A histidine sits in a loop at the heart of this binding site, with a proline-bearing helical stretch on one side and a pair of arginines on the other. The target is the bacterial addiction module toxin RelE, and the binder is an antibody Fv.

Target sequence: MPLHIVRKLQAWIDDVEDVGLSEVRKIPGYHDEPLKGNRTGQRSIRLSKAYRAIYIIDQEGTIEIVKLLEISKHGY

Starting design: VH: QVQLVQSGAEVKKPGASVKVSCKGSGYTFTDYVMHWVRQAPGQRLEWIGEISTDSGYTKYNQKFKGRVTLTVDISASTAYMELSSLRSEDTAVYYCARADFDDFYYLDIWGQGTLVTVSS VL: DVVMTQSPLSLPVTPGEPASISCRSSQSLDRVRLSNGLNWYLQKPGQSPQLLIYGVSNRASGVPDRFSGSGSGTDFTLKISRVEAEDVGVYYCMQSNLYPYTFGQGTKVEIK

Co-folded model of the target and the binder:
């Protein structure tokens, strides 16, 4: 995992702790989106052109990182 | 090389709708977010909204909520903006512009603009 | 919404002289963990806007080094060290820190 990707994920986590998820979703740089299909109910943020973090909000309102994805043009 | 080419000028009456197209070429269409921005005569640039070209997810300026719809056709590398219930104050040049998924999130390449004139 | 305010709104210049354009935001654009989303565009007469500066101080590809950006907090500056005839047009600042994206009113640079 590239170091700059880890740093951006930690920055997102820290921003969420500081101001809450609703305020962080107003930040375009994270590009927070709902997911569809078999990940309905999950959301993603963009860490770079190539990396996303998938997260959920549990029943208690706790944010849980479910997966880190590397996105490829060729579907690898 | 990298280009965004928009559809031609439109003249519409109040209450009508307009759909403007924006075809990207010279790059991987789904690597960039497509934005729409307008400029009424003598006015500042105004952000309309954006669409994630890979997922189709949209975000809109609340000023246009309920009247604007952004879509993409990935197979045609084309984004569309439809604005409904047109008013005379919607007369403007409408631009598409792309943004990379990076920390700065700026609009690097713009289309040539599409003049939409709304007159009674 | 973040309000972006430019000054001056009109800037007549003599070719070869420096020019400076101010942009002020209604709230600080400084971020603890992300770079500032303060960008500059030039709209030449009859053309669409073109990117000049992104992230306060980074020149876009192909932009001459006579253009520079600086600033922090609520105050930002675009400088042109030696104005050339092809630099005429309207300059806009834009913030991309928060939705909705907002632009300044523009600064019209013209040869006097």
């Amino acid at each position: 995992m590239p170091l700059h990707i880890v740093r951006k994920l930690q920055a997102w986590i820290d921003d969420v702790e500081d101001v809450g998820l609703s305020e962080v979703r107003k930040i375009p740089g994270y590009h927070d989106e709902p997911l569809k299909g078999n990940r309905t109910g999950q959301r993603s943020i963009r860490l770079s052109k190539a990396y996303r973090a998938i997260y959920i909000i549990d029943q208690e309102g706790t944010i849980e990182i479910v997966k880190l994805l590397e996105i490829s043009k060729h579907g690898y | 090389q990298v280009q965004l080419v928009q559809s031609g000028a439109e003249v519409k009456k109040p209450g009508a709708s307009v759909k403007v197209s924006c075809k990207g070429s010279g790059y991987t269409f789904t690597d960039y977010v497509m934005h729409w921005v307008r400029q009424a005569p003598g006015q500042r640039l105004e952000w309309i909204g954006e669409i994630s070209t890979d997922s189709g997810y949209t975000k809109y300026n609340q000023k246009f909520k309920g009247r604007v719809t952004l879509t993409v056709d990935i197979s045609a590398s084309t984004a569309y903006m439809e604005l409904s219930s047109l008013r005379s104050e919607d007369t403007a040049v409408y631009y598409c512009a792309r943004a990379d998924f990076d920390d700065f999130y700026y609009l690097d390449i713009w289309g040539q603009g599409t003049l939409v004139t709304v007159s009674s | 919404d973040v309000v972006m305010t430019q000054s001056p709104l009109s800037l007549p210049v003599t070719p070869g002289e420096p020019a400076s354009i101010s942009c002020r935001s209604s709230q600080s654009l400084d971020r603890v963990r992300l770079s500032n989303g303060l960008n500059w565009y030039l709209q030449k007469p009859g053309q669409s806007p073109q990117l000049l500066i992104y992230g306060v101080s980074n020149r876009a590809s192909g932009v001459p080094d006579r253009f520079s950006g600086s600033g922090s907090g609520t105050d930002f500056t675009l400088k042109i060290s030696r104005v050339e005839a092809e630099d005429v047009g309207v300059y806009y600042c834009m913030q991309s820190n928060l939705y909705p994206y907002t632009f300044g009113q523009g600064t019209k640079v013209e040869i006097k």

All structures here are computed, not measured, as is every verdict on whether a substitution strengthens binding, weakens it or leaves it alone. Binder residues carry HC (heavy chain) or LC (light chain) and are numbered sequentially along each chain; residues without a prefix belong to the target. Each mutant is made from the working design, the best so far, and its substitutions are kept only if it ranks better.

## Mutant 1: CDR-H1 and CDR-H3

HC Asp31 rests against Lys49, while HC Ala99 has no lasting target contact. What does HC Asp31Arg/Ala99Thr do?

Prediction: The mutant ranks better and becomes the working design. HC Arg31 hydrogen-bonds to the backbones of Ile71 and Ser72, lies against Lys73 and bonds to Arg46 through its own backbone. HC Glu50 gains a hydrogen bond to His31. The arginine's reach may help, though HC Thr99, still away from the target, could act through loop shape.

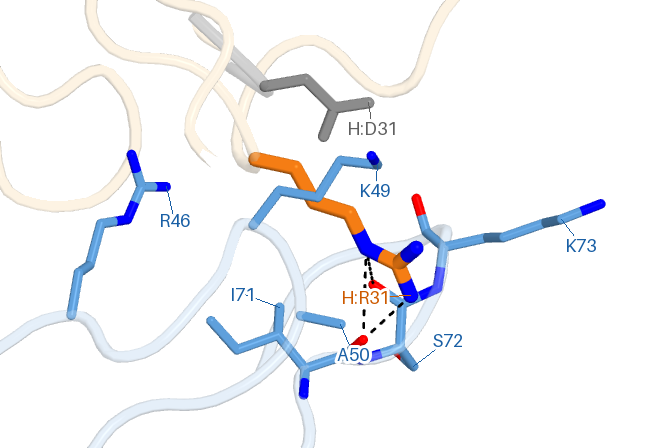
HC Asp31Arg, with the old side chain gray, the new one orange, and target residues including Arg46, Lys49 and Lys73 blue. Here and below, any dashes link polar atoms that lie close in one sampled model; the discussion ignores those that don't recur across predictions.

## Mutant 2: A CDR-H2 tyrosine

HC Tyr57 lies across Glu33 and Pro34. How does HC Tyr57Arg fare?

Prediction: Predicted affinity falls sharply. The complex cannot be modelled reliably, so the new contacts are unknown. This patch may need a packing surface more than a charge to complement Glu33.

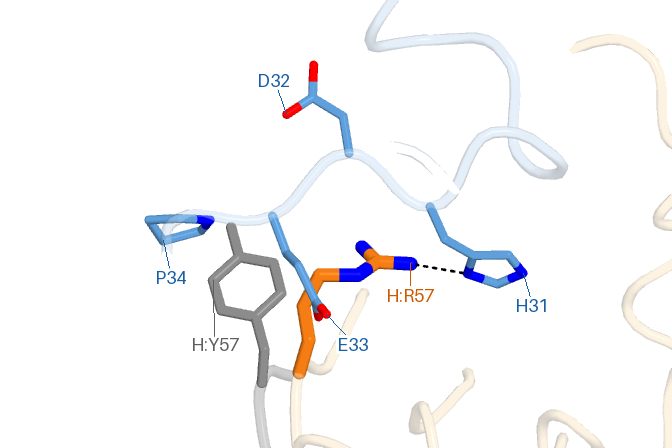
HC Tyr57Arg beside His31, Asp32, Glu33 and Pro34.

## Mutant 3: Two light-chain loops

LC Arg33 touches Ala11 and forms salt bridges with Asp14, Asp15 and Asp18. LC Asn97 only grazes Lys26, Ile27 and Pro28. What follows from LC Arg33Tyr/Asn97Tyr?

Prediction: This is a far poorer predicted binder. LC Tyr33 retains only the Ala11 contact, and LC Tyr97 stays peripheral. The likeliest cause is the loss of positive charge facing the acidic helix, although neither substitution is tested alone.

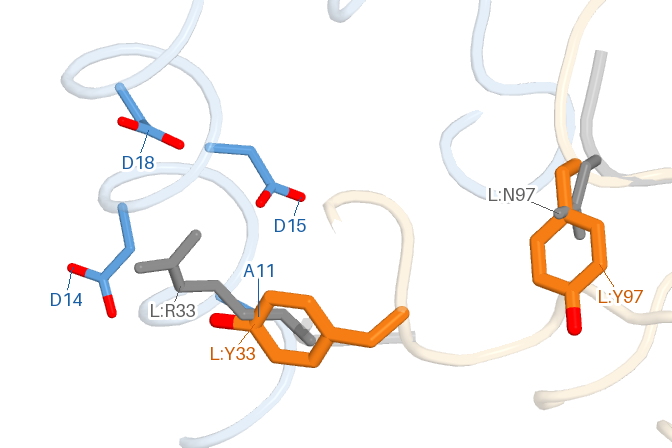
LC Arg33Tyr/Asn97Tyr with Ala11, Asp14, Asp15 and Asp18.

## Mutant 4: Shorter side chains

HC Thr30 brushes Arg46 and Arg52, and LC Leu34 sits against Lys8 and Tyr30. Does HC Thr30Ser/LC Leu34Val matter?

Prediction: It underperforms in silico. HC Ser30 has no stable contact, and LC Val34 keeps Tyr30 but loses Lys8. Either side chain may now be too short for its place.

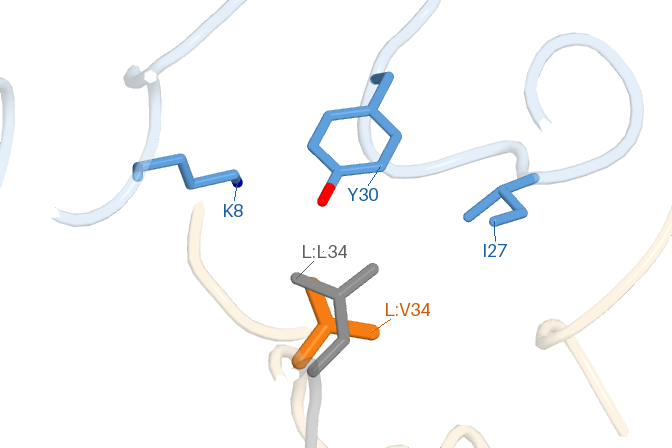
LC Leu34Val near Lys8, Ile27 and Tyr30.

## Mutant 5: One smaller, one larger

HC Val33 presses against His31, while LC Ser96 scarcely reaches Pro28. Where does HC Val33Ser/LC Ser96Phe rank?

Prediction: It ranks worse. HC Ser33 hardly meets His31, and LC Phe96 makes no better contact with Pro28. Lost nonpolar cover on the histidine may outweigh the contacts that CDR-L1 gains with Asp15 and Ile27.

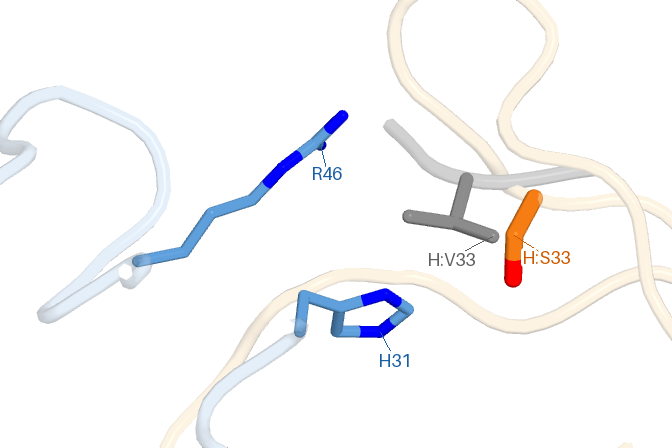
HC Val33Ser with His31 and Arg46.

## Mutant 6: An indole in CDR-L1

LC Leu34 contacts Lys8 and Tyr30. What happens with LC Leu34Trp?

Prediction: Predicted affinity falls. The tryptophan keeps both neighbours and adds Ile27 and Gly29, but hydrogen bonds from HC Arg31 to Ser72 and from HC Glu50 to His31 disappear. Its bulk may shift the whole binder; together with the valine result, this suggests that leucine is about the size that fits.

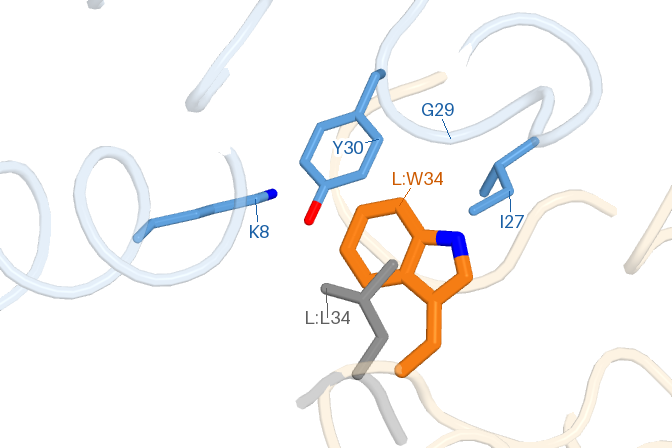
LC Leu34Trp among Lys8, Ile27, Gly29 and Tyr30.

## Mutant 7: CDR-H2 and CDR-L3

HC Glu50 hydrogen-bonds to His31. LC Tyr99 lies on Lys26 and Pro28 and shares a backbone-to-backbone hydrogen bond with Lys26. What is the effect of HC Glu50Met/LC Tyr99Arg?

Prediction: The mutant is far inferior by the score, and no dependable binding geometry emerges. Methionine is a poor hydrogen-bond acceptor, and arginine replaces a ring with a positive charge near Lys26, so either could be responsible.

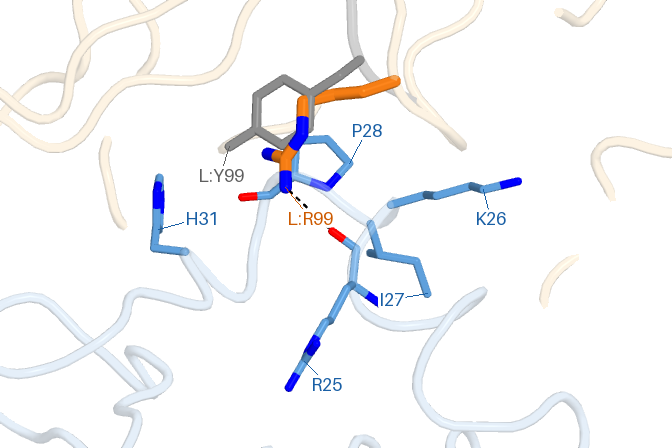
LC Tyr99Arg with Arg25, Lys26, Pro28 and His31.

## Mutant 8: The CDR-L3 tyrosines

LC Tyr99 and LC Tyr101 both meet Pro28, and the former also holds Lys26. How does LC Tyr99Trp/Tyr101Asp compare?

Prediction: It ranks far worse, with a placement too uncertain to interpret. A carboxylate against the nonpolar proline ring would probably be costly to desolvate, and the larger indole may not fit.

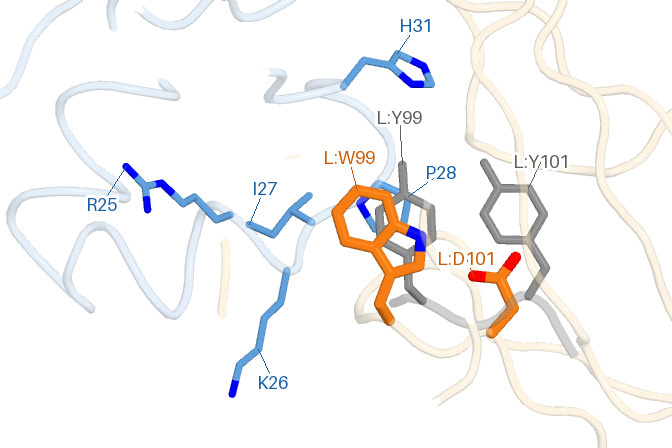
LC Tyr99Trp/Tyr101Asp around Lys26, Ile27 and Pro28.

## Mutant 9: CDR-H1 and CDR-H2

HC Arg31 engages Arg46, Ile71, Ser72 and Lys73, and HC Tyr57 covers Glu33 and Pro34. What comes of HC Arg31Glu/Tyr57Leu?

Prediction: The result is a poorer predicted binder. HC Glu31 trades the arginine's contacts for a salt bridge with Lys49. HC Leu57 keeps Glu33 but misses Pro34, and HC Ser52 loses its hydrogen bond to Glu33. Given mutant 2, the missing ring is a plausible cause.

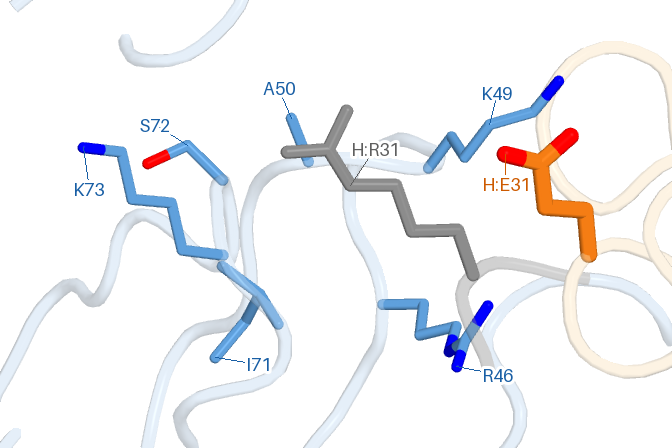
HC Arg31Glu with Arg46, Lys49, Ser72 and Lys73.

## Mutant 10: A CDR-H3 tyrosine

HC Tyr105 rests on Pro28 and Gly29 and hydrogen-bonds to His31. What does HC Tyr105Ile change?

Prediction: Predicted affinity holds about level, so the tyrosine stays. Isoleucine touches only Gly29, suggesting that the ring and hydroxyl add little here, perhaps because other binder residues also engage Pro28 and His31.

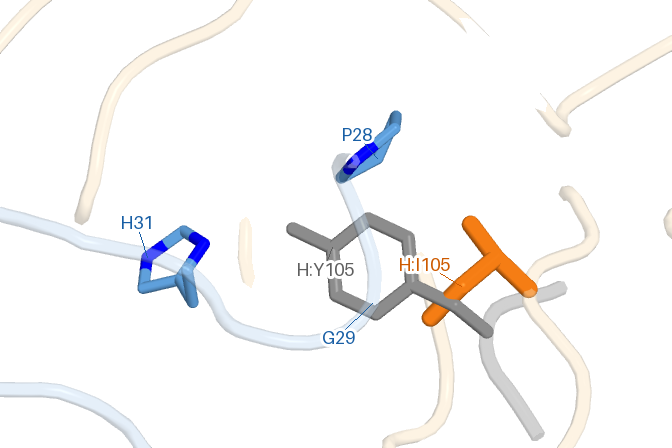
HC Tyr105Ile next to Pro28, Gly29 and His31.

## Mutant 11: Heavy-chain charges

HC Tyr32 leans on Lys49, and HC Lys59 hydrogen-bonds to the backbone of the target's Asp32. How does HC Tyr32Asp/Lys59His perform?

Prediction: It ranks about the same and is not kept. Both new side chains only skim the target, while HC Asp103 gains a salt bridge with Lys8. The old contacts may be minor, or that bridge may compensate.

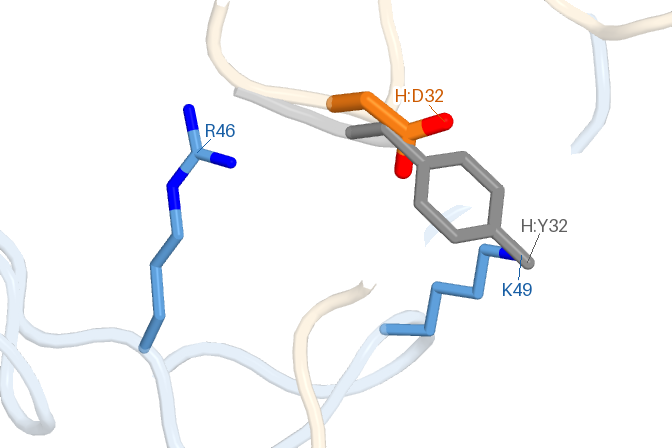
HC Tyr32Asp near Arg46 and Lys49.

## Mutant 12: A methyl and a ring

HC Ser55 hydrogen-bonds to Glu33, whereas LC Val32 makes no persistent contact. What does HC Ser55Thr/LC Val32Phe bring?

Prediction: Predicted affinity rises, and both substitutions enter the working design. HC Thr55 keeps the hydrogen bond and adds packing against Glu33. LC Phe32 settles on Asp15, Val19 and Ile27, and LC Arg31 gains a salt bridge with Glu23. Covering the nonpolar Val19 and Ile27 probably helps, though the threonine may share the credit.

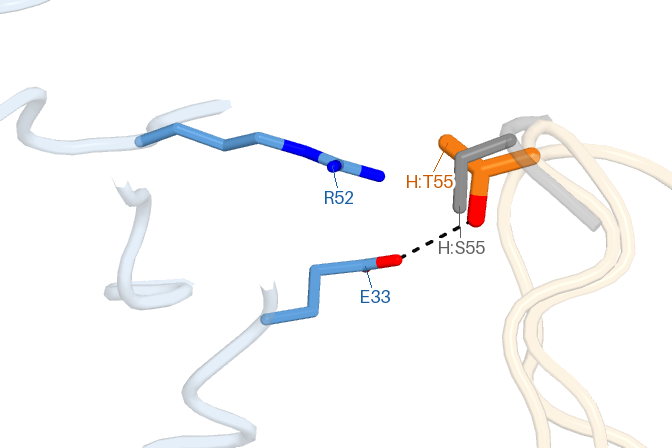
HC Ser55Thr with Glu33 and Arg52.

## Mutant 13: Light-chain aromatics

LC Phe32 covers Asp15, Val19 and Ile27, and LC Tyr101 touches Pro28. What about LC Phe32Val/Tyr101Phe?

Prediction: This pair is inferior by the score. LC Val32 loses touch with the target, and the bridge from LC Arg31 to Glu23 is among the other contacts lost. LC Phe101 still meets Pro28, which makes the valine the likelier cause.

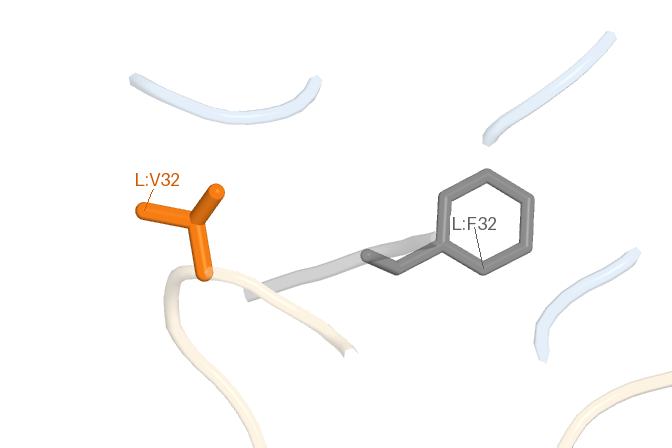
LC Phe32Val, with the old binder overlaid on the new pose and no target residue near enough to draw.

## Mutant 14: Beside the proline

LC Tyr101 sits against Pro28. How does LC Tyr101Leu fare?

Prediction: It outperforms the working design in silico and replaces it. Leucine still contacts Pro28, while salt bridges from HC Asp102 to Lys49 and from LC Arg33 to Asp15 are lost. The contacts do not explain the gain; a branched aliphatic side chain may simply fit the proline better.

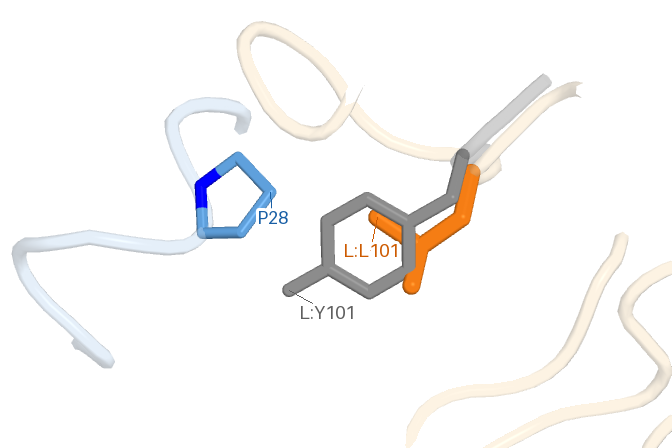
LC Tyr101Leu beside Pro28.

## Mutant 15: CDR-H3 and CDR-L3

The backbone of HC Asp102 hydrogen-bonds to Lys8, and LC Asn97 skirts Lys26, Ile27 and Pro28. Does HC Asp102Glu/LC Asn97Ile shift the ranking?

Prediction: The ranking is essentially unchanged, and neither substitution is kept. HC Glu102 forms a salt bridge with Lys49 in place of the Lys8 bond, possibly an even trade. LC Ile97 remains at the margin.

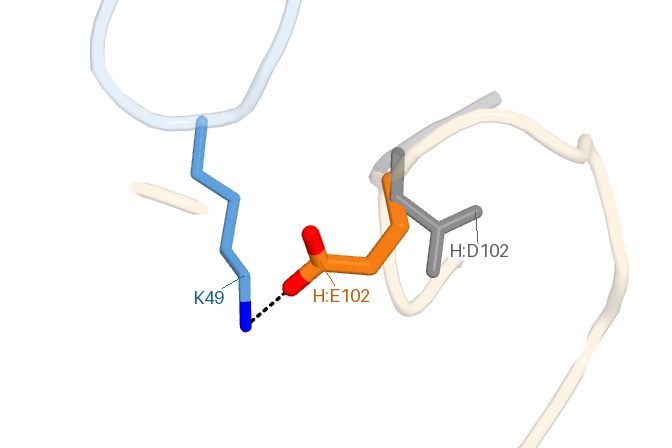
HC Asp102Glu with Lys49.

## Mutant 16: A CDR-H3 phenylalanine

HC Phe101 contacts Gly29, His31, Arg46 and Ser48, and its backbone hydrogen-bonds to that of Lys49. What does HC Phe101Ser do?

Prediction: It is a comparable predicted binder and is not adopted. Serine touches only Arg46, but HC Asp102 gains a hydrogen bond and a salt bridge with Lys49. These may offset the lost packing.

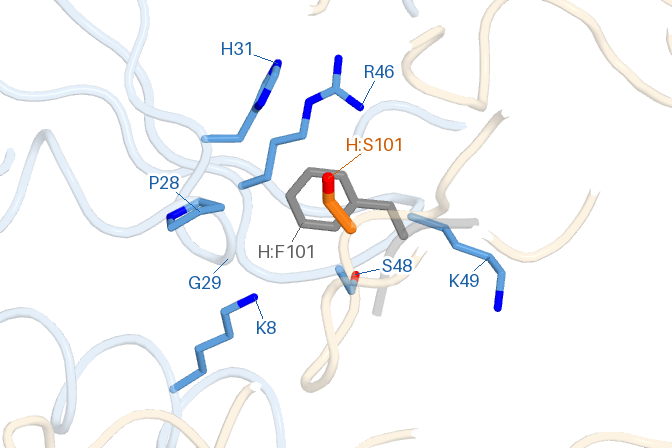
HC Phe101Ser amid Gly29, His31, Arg46, Ser48 and Lys49.

## Mutant 17: A charge and a ring

HC Arg31 now lies against Lys49 and bonds through its backbone to Arg46, while HC Phe101 covers Gly29, His31, Arg46 and Ser48. Where does HC Arg31Glu/Phe101Leu land?

Prediction: It roughly ties with the working design and is not kept. HC Glu31 still touches Lys49, and HC Leu101 retains His31, Arg46 and the backbone bond to Lys49. Neither the positive charge nor the ring appears essential in this setting.

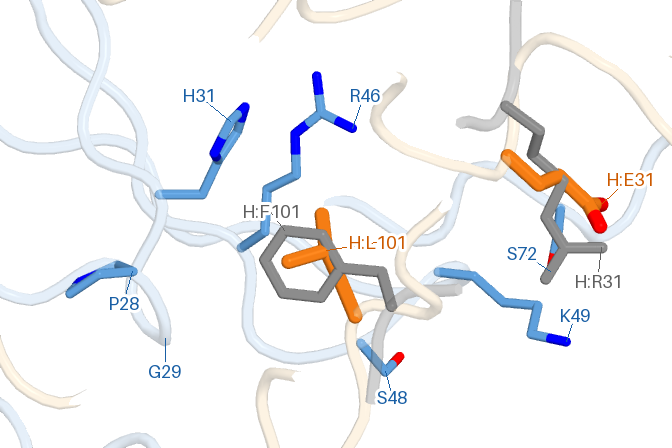
HC Arg31Glu/Phe101Leu with His31, Arg46, Lys49 and Ser72.

## The overall best

Mutant 14 is the best design and ranks far better than the start. It carries HC Asp31Arg/Ser55Thr/Ala99Thr and LC Val32Phe/Tyr101Leu, and its interface is modelled with confidence.

Final design: VH: QVQLVQSGAEVKKPGASVKVSCKGSGYTFTRYVMHWVRQAPGQRLEWIGEISTDTGYTKYNQKFKGRVTLTVDISASTAYMELSSLRSEDTAVYYCARTDFDDFYYLDIWGQGTLVTVSS VL: DVVMTQSPLSLPVTPGEPASISCRSSQSLDRFRLSNGLNWYLQKPGQSPQLLIYGVSNRASGVPDRFSGSGSGTDFTLKISRVEAEDVGVYYCMQSNLYPLTFGQGTKVEIK

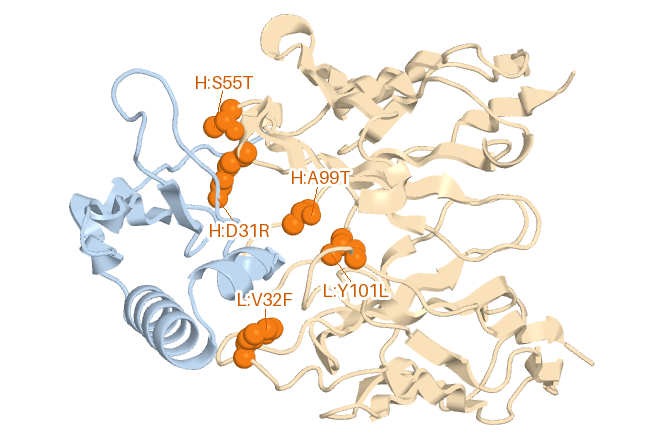
The whole final complex, with the target pale blue, the binder pale orange and the side chains that differ from the start as orange spheres.

## What this target wants

On the light chain, the predictions favor a positive charge flanked by hydrophobic side chains: LC Arg33 facing the aspartate-rich helix, LC Phe32 over Val19 and Ile27, and a medium-sized LC Leu34 against Lys8 and Tyr30. Around Pro28 they favor uncharged packing from LC Tyr99 and LC Leu101.

On the heavy chain, they favor the ring of HC Tyr57 over Glu33 and Pro34, a hydroxyl from HC Thr55 for Glu33, and HC Val33 and HC Glu50 around His31. Several of these preferences, on both chains, rest on paired substitutions and remain inferences. The modelled salt bridges from HC Asp54 to Arg46 and Arg52, and from HC Asp100 to Lys49, go untested.

HC positions 31, 101 and 105 accept the smaller side chains in mutants 10, 16 and 17, so a well-connected residue is not necessarily indispensable. The predictions argue against arginine at HC 57 and tryptophan at LC 34 and, less directly, against removing the charge at LC 33 or placing charged side chains against Pro28.